The target is a bacterial BrnT family toxin.

Target sequence: MDHRSDSTAFEWDEANRDKNRTKHDVTDSESEQVFFNRPFVTDADEQHSENEVGYYALGRTNTGRRLFISYTIRGETVRVISARGMTSPERKEYEHATAEALETDSEV

Starting nanobody, numbered sequentially along the chain: QVQLVETGGGLVQPGGSLRLSCTASGFTFSRYAMNWVRQAPGKGLEWLSSIQVVPNIKTYADSVKGRFTISRDNAKNTLYLQMNSLQPDDTAVYFCARESRYSVRGSMDYWGQGTQVTVSS

Every structure and binding outcome here is computed; none has been measured.

## Candidate 1

Does Y to V at binder position 102, in CDR3, cost us any binding?

Prediction: Yes, a great deal. The tyrosine rests against target V41 and A97, and with valine no reliable complex emerges. The small side chain probably cannot fill the ring's place. The starting design remains our template, the best so far.

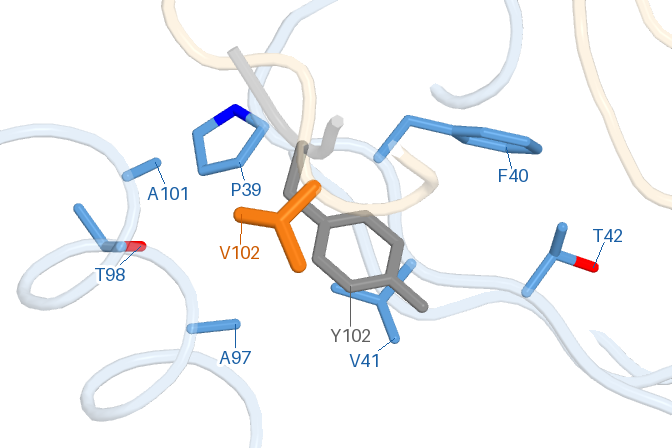
Y to V at position 102, with the old side chain gray, the new one orange, and target residues including V41 and A97 blue. Each close-up shows one of several predicted models, with close polar atoms joined by dashes; some don't hold up in repeat predictions, and the text doesn't count them.

## Candidate 2

Would N to S at position 56, in CDR2, be a gain or a loss?

Prediction: A gain, and serine joins the template. It keeps asparagine's contact with target A9 and hydrogen bond to the target E76 backbone, with less packing against E76. Elsewhere, a hydrogen bond to target D105 passes from binder S100 to S107. A smaller residue may sit more easily here.

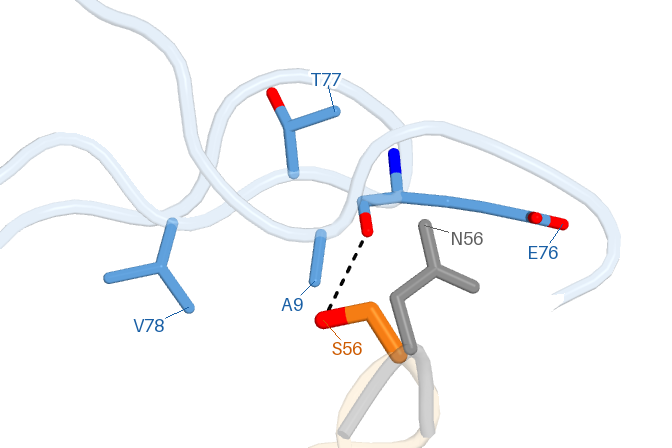
N to S at position 56, beside target A9 and E76.

## Candidate 3

With I to L at position 57, in CDR2, is binding expected to be tighter than the template's?

Prediction: No, far weaker. Isoleucine nestles among target F10, F35 and F36, while the leucine variant cannot be placed with confidence. Both residues are hydrophobic and equal in size, so shape seems to matter.

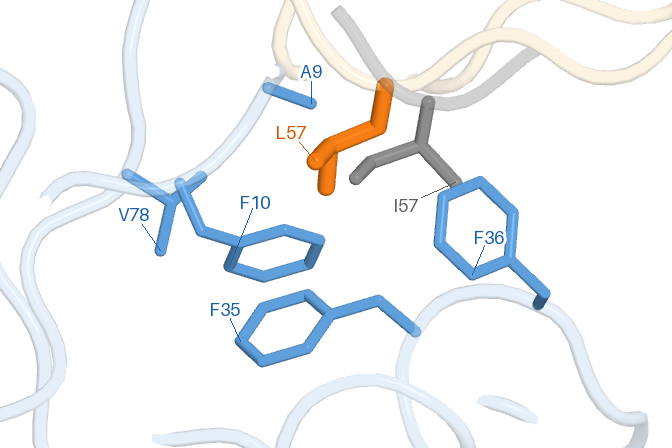
I to L at position 57, among target F10, F35 and F36.

## Candidate 4

Do two CDR3 replacements, Y to T at position 102 and G to D at position 106, help or harm binding?

Prediction: They harm it badly, leaving no convincing bound arrangement. In the template, the tyrosine meets target V41, A97 and T98, and the glycine grazes target R38. Losing the ring is a plausible cause, but the two effects cannot be separated.

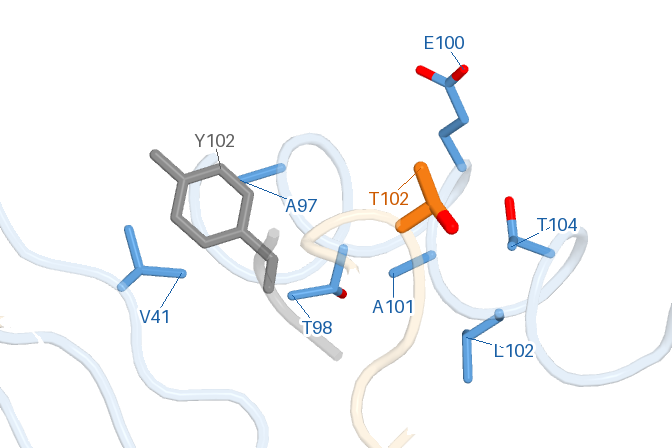
Y to T at position 102, overlaid on the template's pose near target V41, A97 and T98.

## Candidate 5

Does S to I at position 100, in CDR3, sacrifice binding strength?

Prediction: No, strength improves, and isoleucine is carried forward. Serine has no consistent partner in the template, whereas isoleucine reaches A101 and D105 on a target helix. The extra buried surface probably accounts for the gain. Binder V54 also picks up target F40.

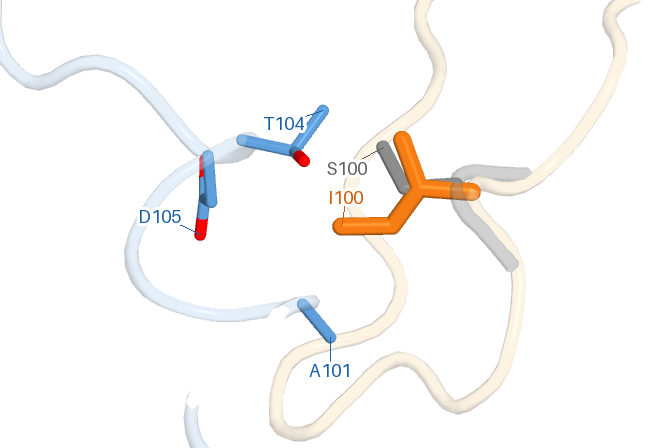
S to I at position 100, near target A101, T104 and D105.

## Candidate 6

If the template acquires E to R at position 99, in CDR3, which way does binding move?

Prediction: Downward, most likely. Glutamate forms a salt bridge with target R38. Arginine removes that attraction and sets one positive charge beside another, which new contacts from binder V104 to target R38 and P39 apparently cannot offset.

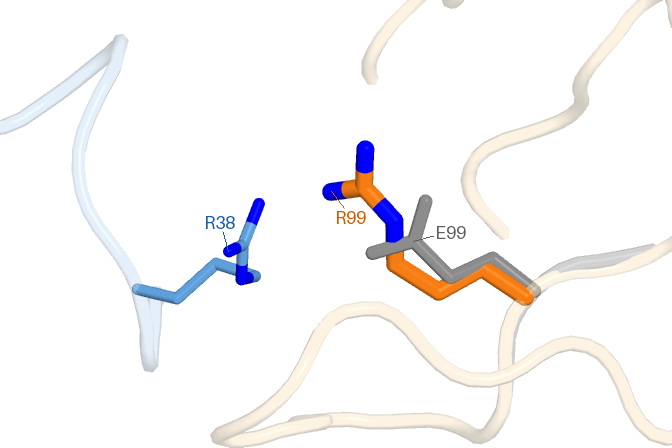
E to R at position 99, beside target R38.

## Candidate 7

Is there a binding cost to S to D at position 103, in CDR3?

Prediction: Yes, binding weakens. Serine only brushes target R38 and P39, while aspartate brings a negative charge near target D105. Repulsion may unsettle the loop: binder S107 loses its hydrogen bond to D105, and binder V104 leaves target L102, though it gains P39.

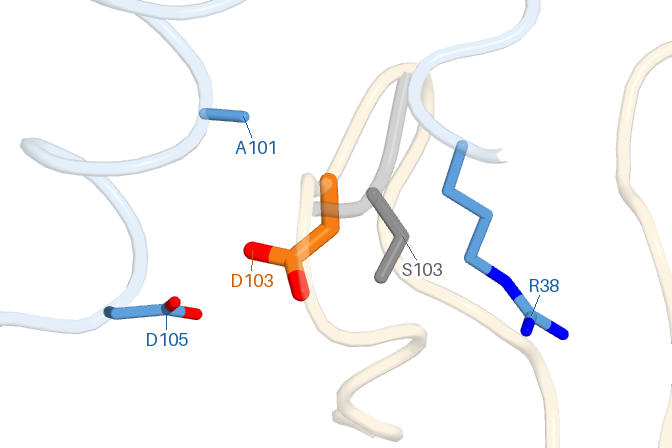
S to D at position 103, near target R38, A101 and D105.

## Candidate 8

Would A to E at position 33, in CDR1, with S to D at position 107, in CDR3, be a gain or a loss?

Prediction: A loss. The alanine has no lasting contact, and glutamate only skims target R38. At position 107, a hydrogen bond to target D105 gives way to two neighboring negative charges. That repulsion is a reasonable suspect, although neither replacement is tested alone.

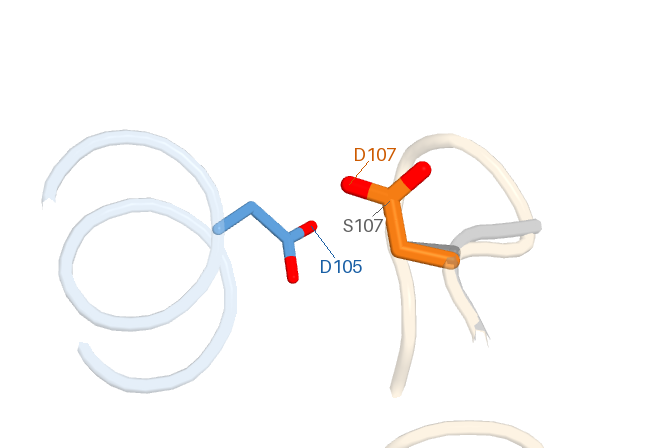
S to D at position 107, beside target D105.

## Candidate 9

Should Q to W at position 52, in CDR2, give tighter binding than the template?

Prediction: No, much weaker. Glutamine leans on target F40, and tryptophan extends this to F35, F36, N37 and R38, while binder S56 slips off target A9. The bulky ring may displace its neighbors, so touching more of the target need not mean fitting it better.

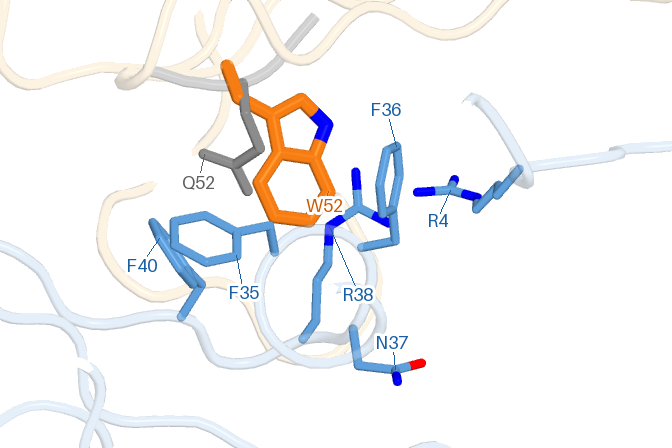
Q to W at position 52, near target F35, F36, R38 and F40.

## Candidate 10

Does Y to L at position 102 help or harm binding?

Prediction: It harms it. Leucine still reaches target V41 and A97, as tyrosine does, so the partners alone do not explain the drop. A broad aromatic ring may cover this patch better, and leucine's extra length may explain why it suffers less than valine.

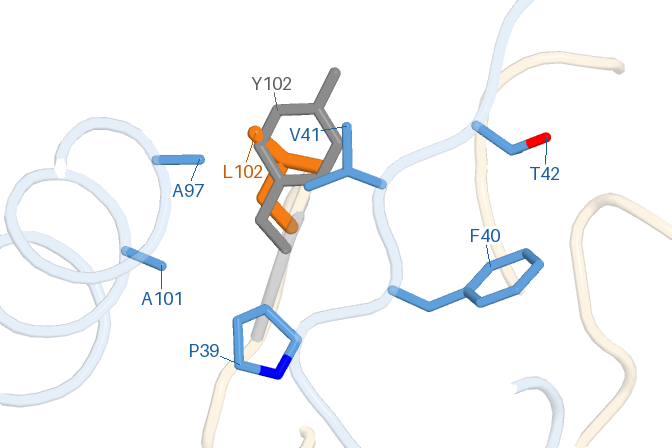
Y to L at position 102, near target V41 and A97.

## Candidate 11

Does I to N at position 57 give up binding strength?

Prediction: Yes, by a wide margin. Asparagine keeps target F36 and hydrogen-bonds to the F35 backbone, but forfeits isoleucine's packing against F10 and F35. Binder Q52 also loses target F40. A polar bond seems poor compensation in so hydrophobic a patch.

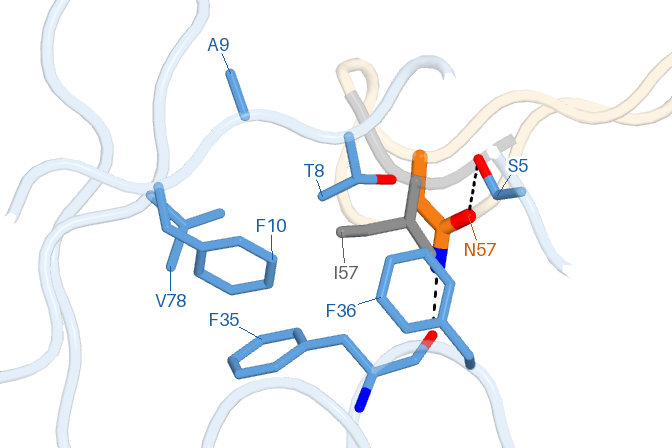
I to N at position 57, among target F10, F35 and F36.

## Candidate 12

Suppose the template takes R to Y at position 105, in CDR3: where does binding go?

Prediction: Probably nowhere, so arginine stays. Arginine makes only glancing contact with target R38 and D105. Tyrosine lies against target L102 and D105, and its backbone hydrogen-bonds to D105. The contacts do not explain why these additions bring no benefit.

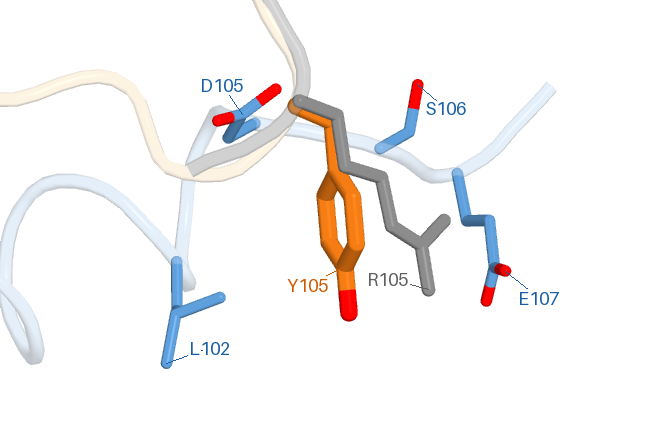
R to Y at position 105, near target L102 and D105.

## Candidate 13

Does E to Y at position 99 cost us anything?

Prediction: Yes, binding falls sharply. The salt bridge to target R38 dwindles to a faint touch, and binder V54 loses target F40. Neutral and positive replacements both fare worse, suggesting that the negative charge matters. Why tyrosine costs more than arginine is unclear.

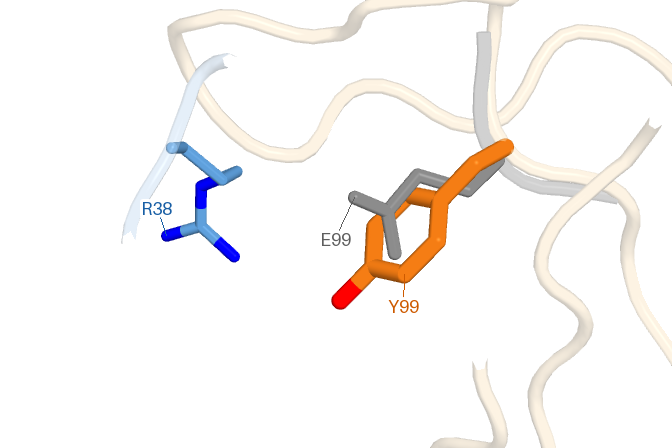
E to Y at position 99, beside target R38.

## Candidate 14

Is R to V at position 101, in CDR3, a gain or a loss?

Prediction: Neither, and the template stands. Both side chains scarcely reach target A101, so this position seems to contribute little, even in the middle of a binding loop.

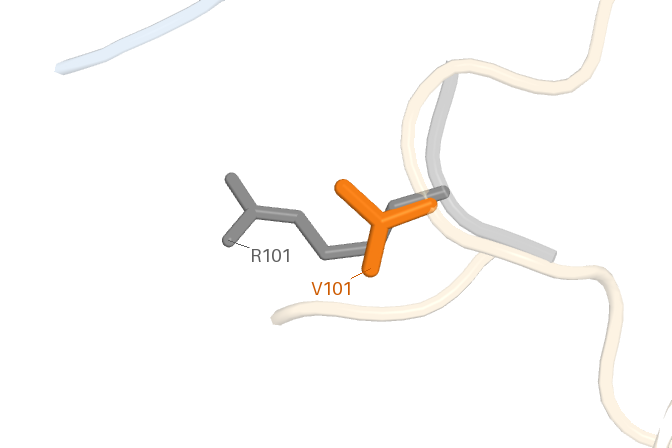
R to V at position 101, with no target residue close enough to draw.

## Candidate 15

Is T to W at position 59, in CDR2, expected to tighten binding?

Prediction: No, binding is essentially unchanged, and threonine stays. Either residue sits against target F36. There appears to be room for the larger ring, but it finds no additional steady partner.

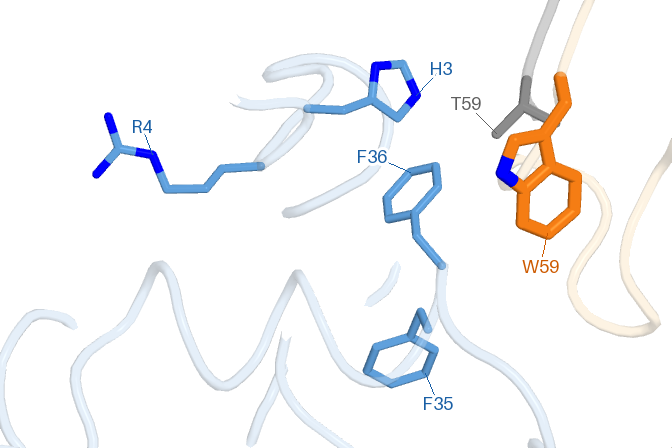
T to W at position 59, near target F35 and F36.

## Candidate 16

Plainly put, does V to F at position 54, in CDR2, help or harm?

Prediction: It harms binding greatly. Valine fits against target F40 and Y71, whereas phenylalanine meets I73 instead. Binder Q52, S56 and I57 lose target F40, A9 and F10, respectively, suggesting that the added bulk pushes the loop out of place.

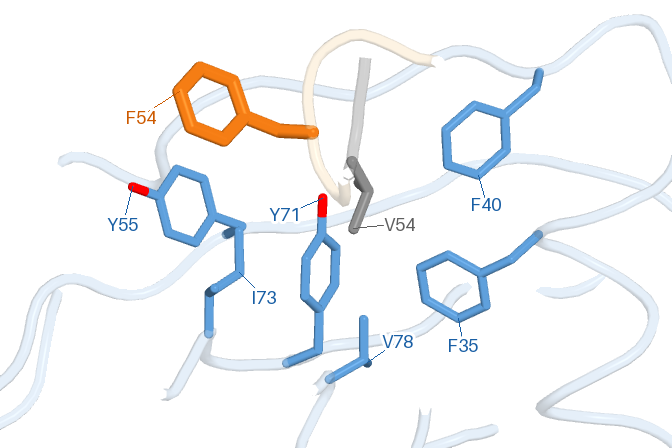
V to F at position 54, near target F40, Y71 and I73.

## Candidate 17

Do S to H at position 50, in CDR2, and V to I at position 104, in CDR3, sacrifice strength?

Prediction: No, strength improves, and both enter the template. Histidine, like serine, only grazes target R38. Isoleucine keeps valine's contact with target L102, adds P39 and D105, and hydrogen-bonds to D105 through its backbone. The contacts change more at position 104, but the credit belongs to the pair.

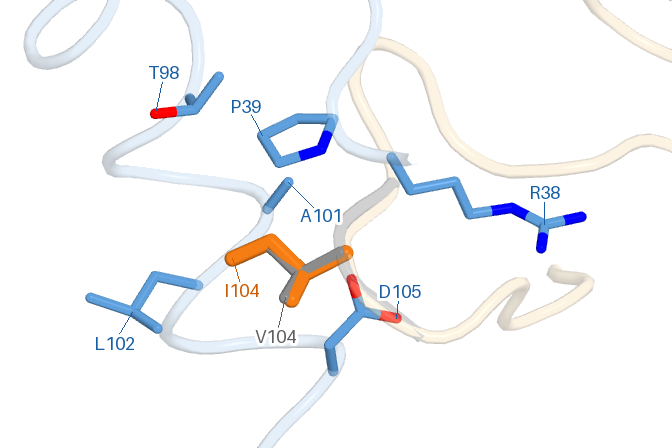
V to I at position 104, near target P39, L102 and D105.

## Candidate 18

If the template acquires Y to N at position 102 and S to D at position 103, which way does binding move?

Prediction: Most likely down. Asparagine retains target V41 and A97 but loses T98, and aspartate lacks the hydrogen bond that serine now makes to target D105. Binder I100 and I104 also lose contacts with the target helix. Either replacement, or both, could be responsible.

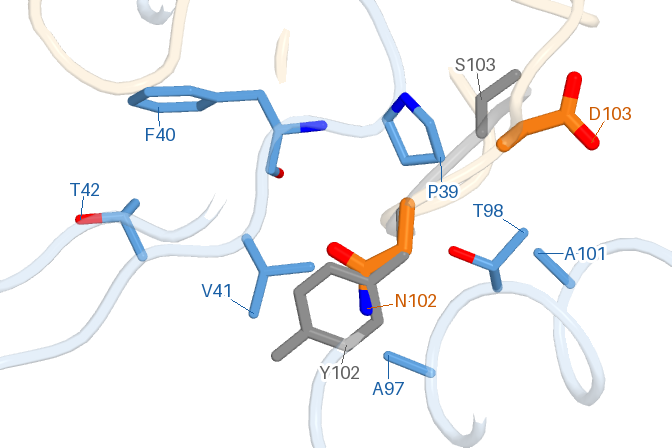
Y to N at position 102 and S to D at position 103, near target V41, A97 and T98.

## Candidate 19

Does R to P at position 105 cost us any binding?

Prediction: Yes, a large amount. In this template, arginine lies against target D105 and hydrogen-bonds to it through the backbone; with proline, no dependable complex is found. Proline lacks a backbone NH and restricts the loop's shape, which may explain why tyrosine is tolerated here and proline is not.

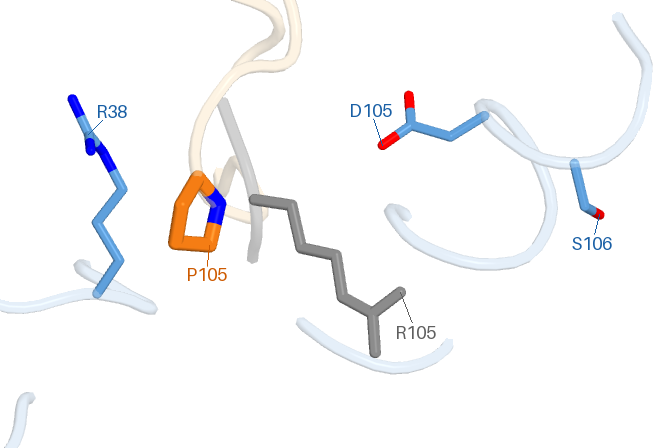
R to P at position 105, near target R38 and D105.

## What the target favors

The best design is candidate 17, predicted to bind far better than the start. It carries S to H at position 50, N to S at position 56, S to I at position 100 and V to I at position 104.

Final sequence: QVQLVETGGGLVQPGGSLRLSCTASGFTFSRYAMNWVRQAPGKGLEWLSHIQVVPSIKTYADSVKGRFTISRDNAKNTLYLQMNSLQPDDTAVYFCAREIRYSIRGSMDYWGQGTQVTVSS

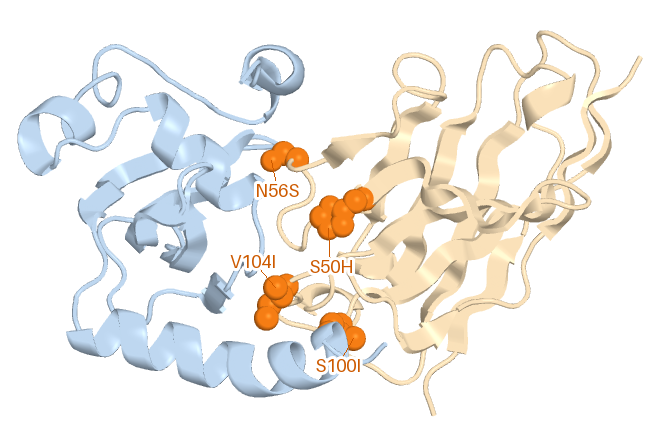
The final complex, with the target pale blue, the binder pale orange, and side chains that differ from the start as orange spheres.

In CDR2, the predictions favor a close fit to the target's aromatic residues: isoleucine at 57 against F10, F35 and F36, compact valine at 54 against F40 and Y71, and glutamine at 52 against F40. A small serine suits position 56, bonding to the target E76 backbone.

In CDR3, they favor glutamate at 99 facing target R38, an aromatic tyrosine at 102 over target V41, A97 and T98, and hydrophobic isoleucines at 100 and 104 along the target helix, the latter assessed only alongside histidine at 50. Binder S103, S107 and the backbone at 104 and 105 surround target D105 with hydrogen bonds.

Binder positions 59, 101 and 105 allow some side-chain variety. The predictions argue against large rings at 52 or 54, leucine or asparagine at 57, losing the acid at 99, smaller residues at 102, proline at 105, and negative charges near target D105.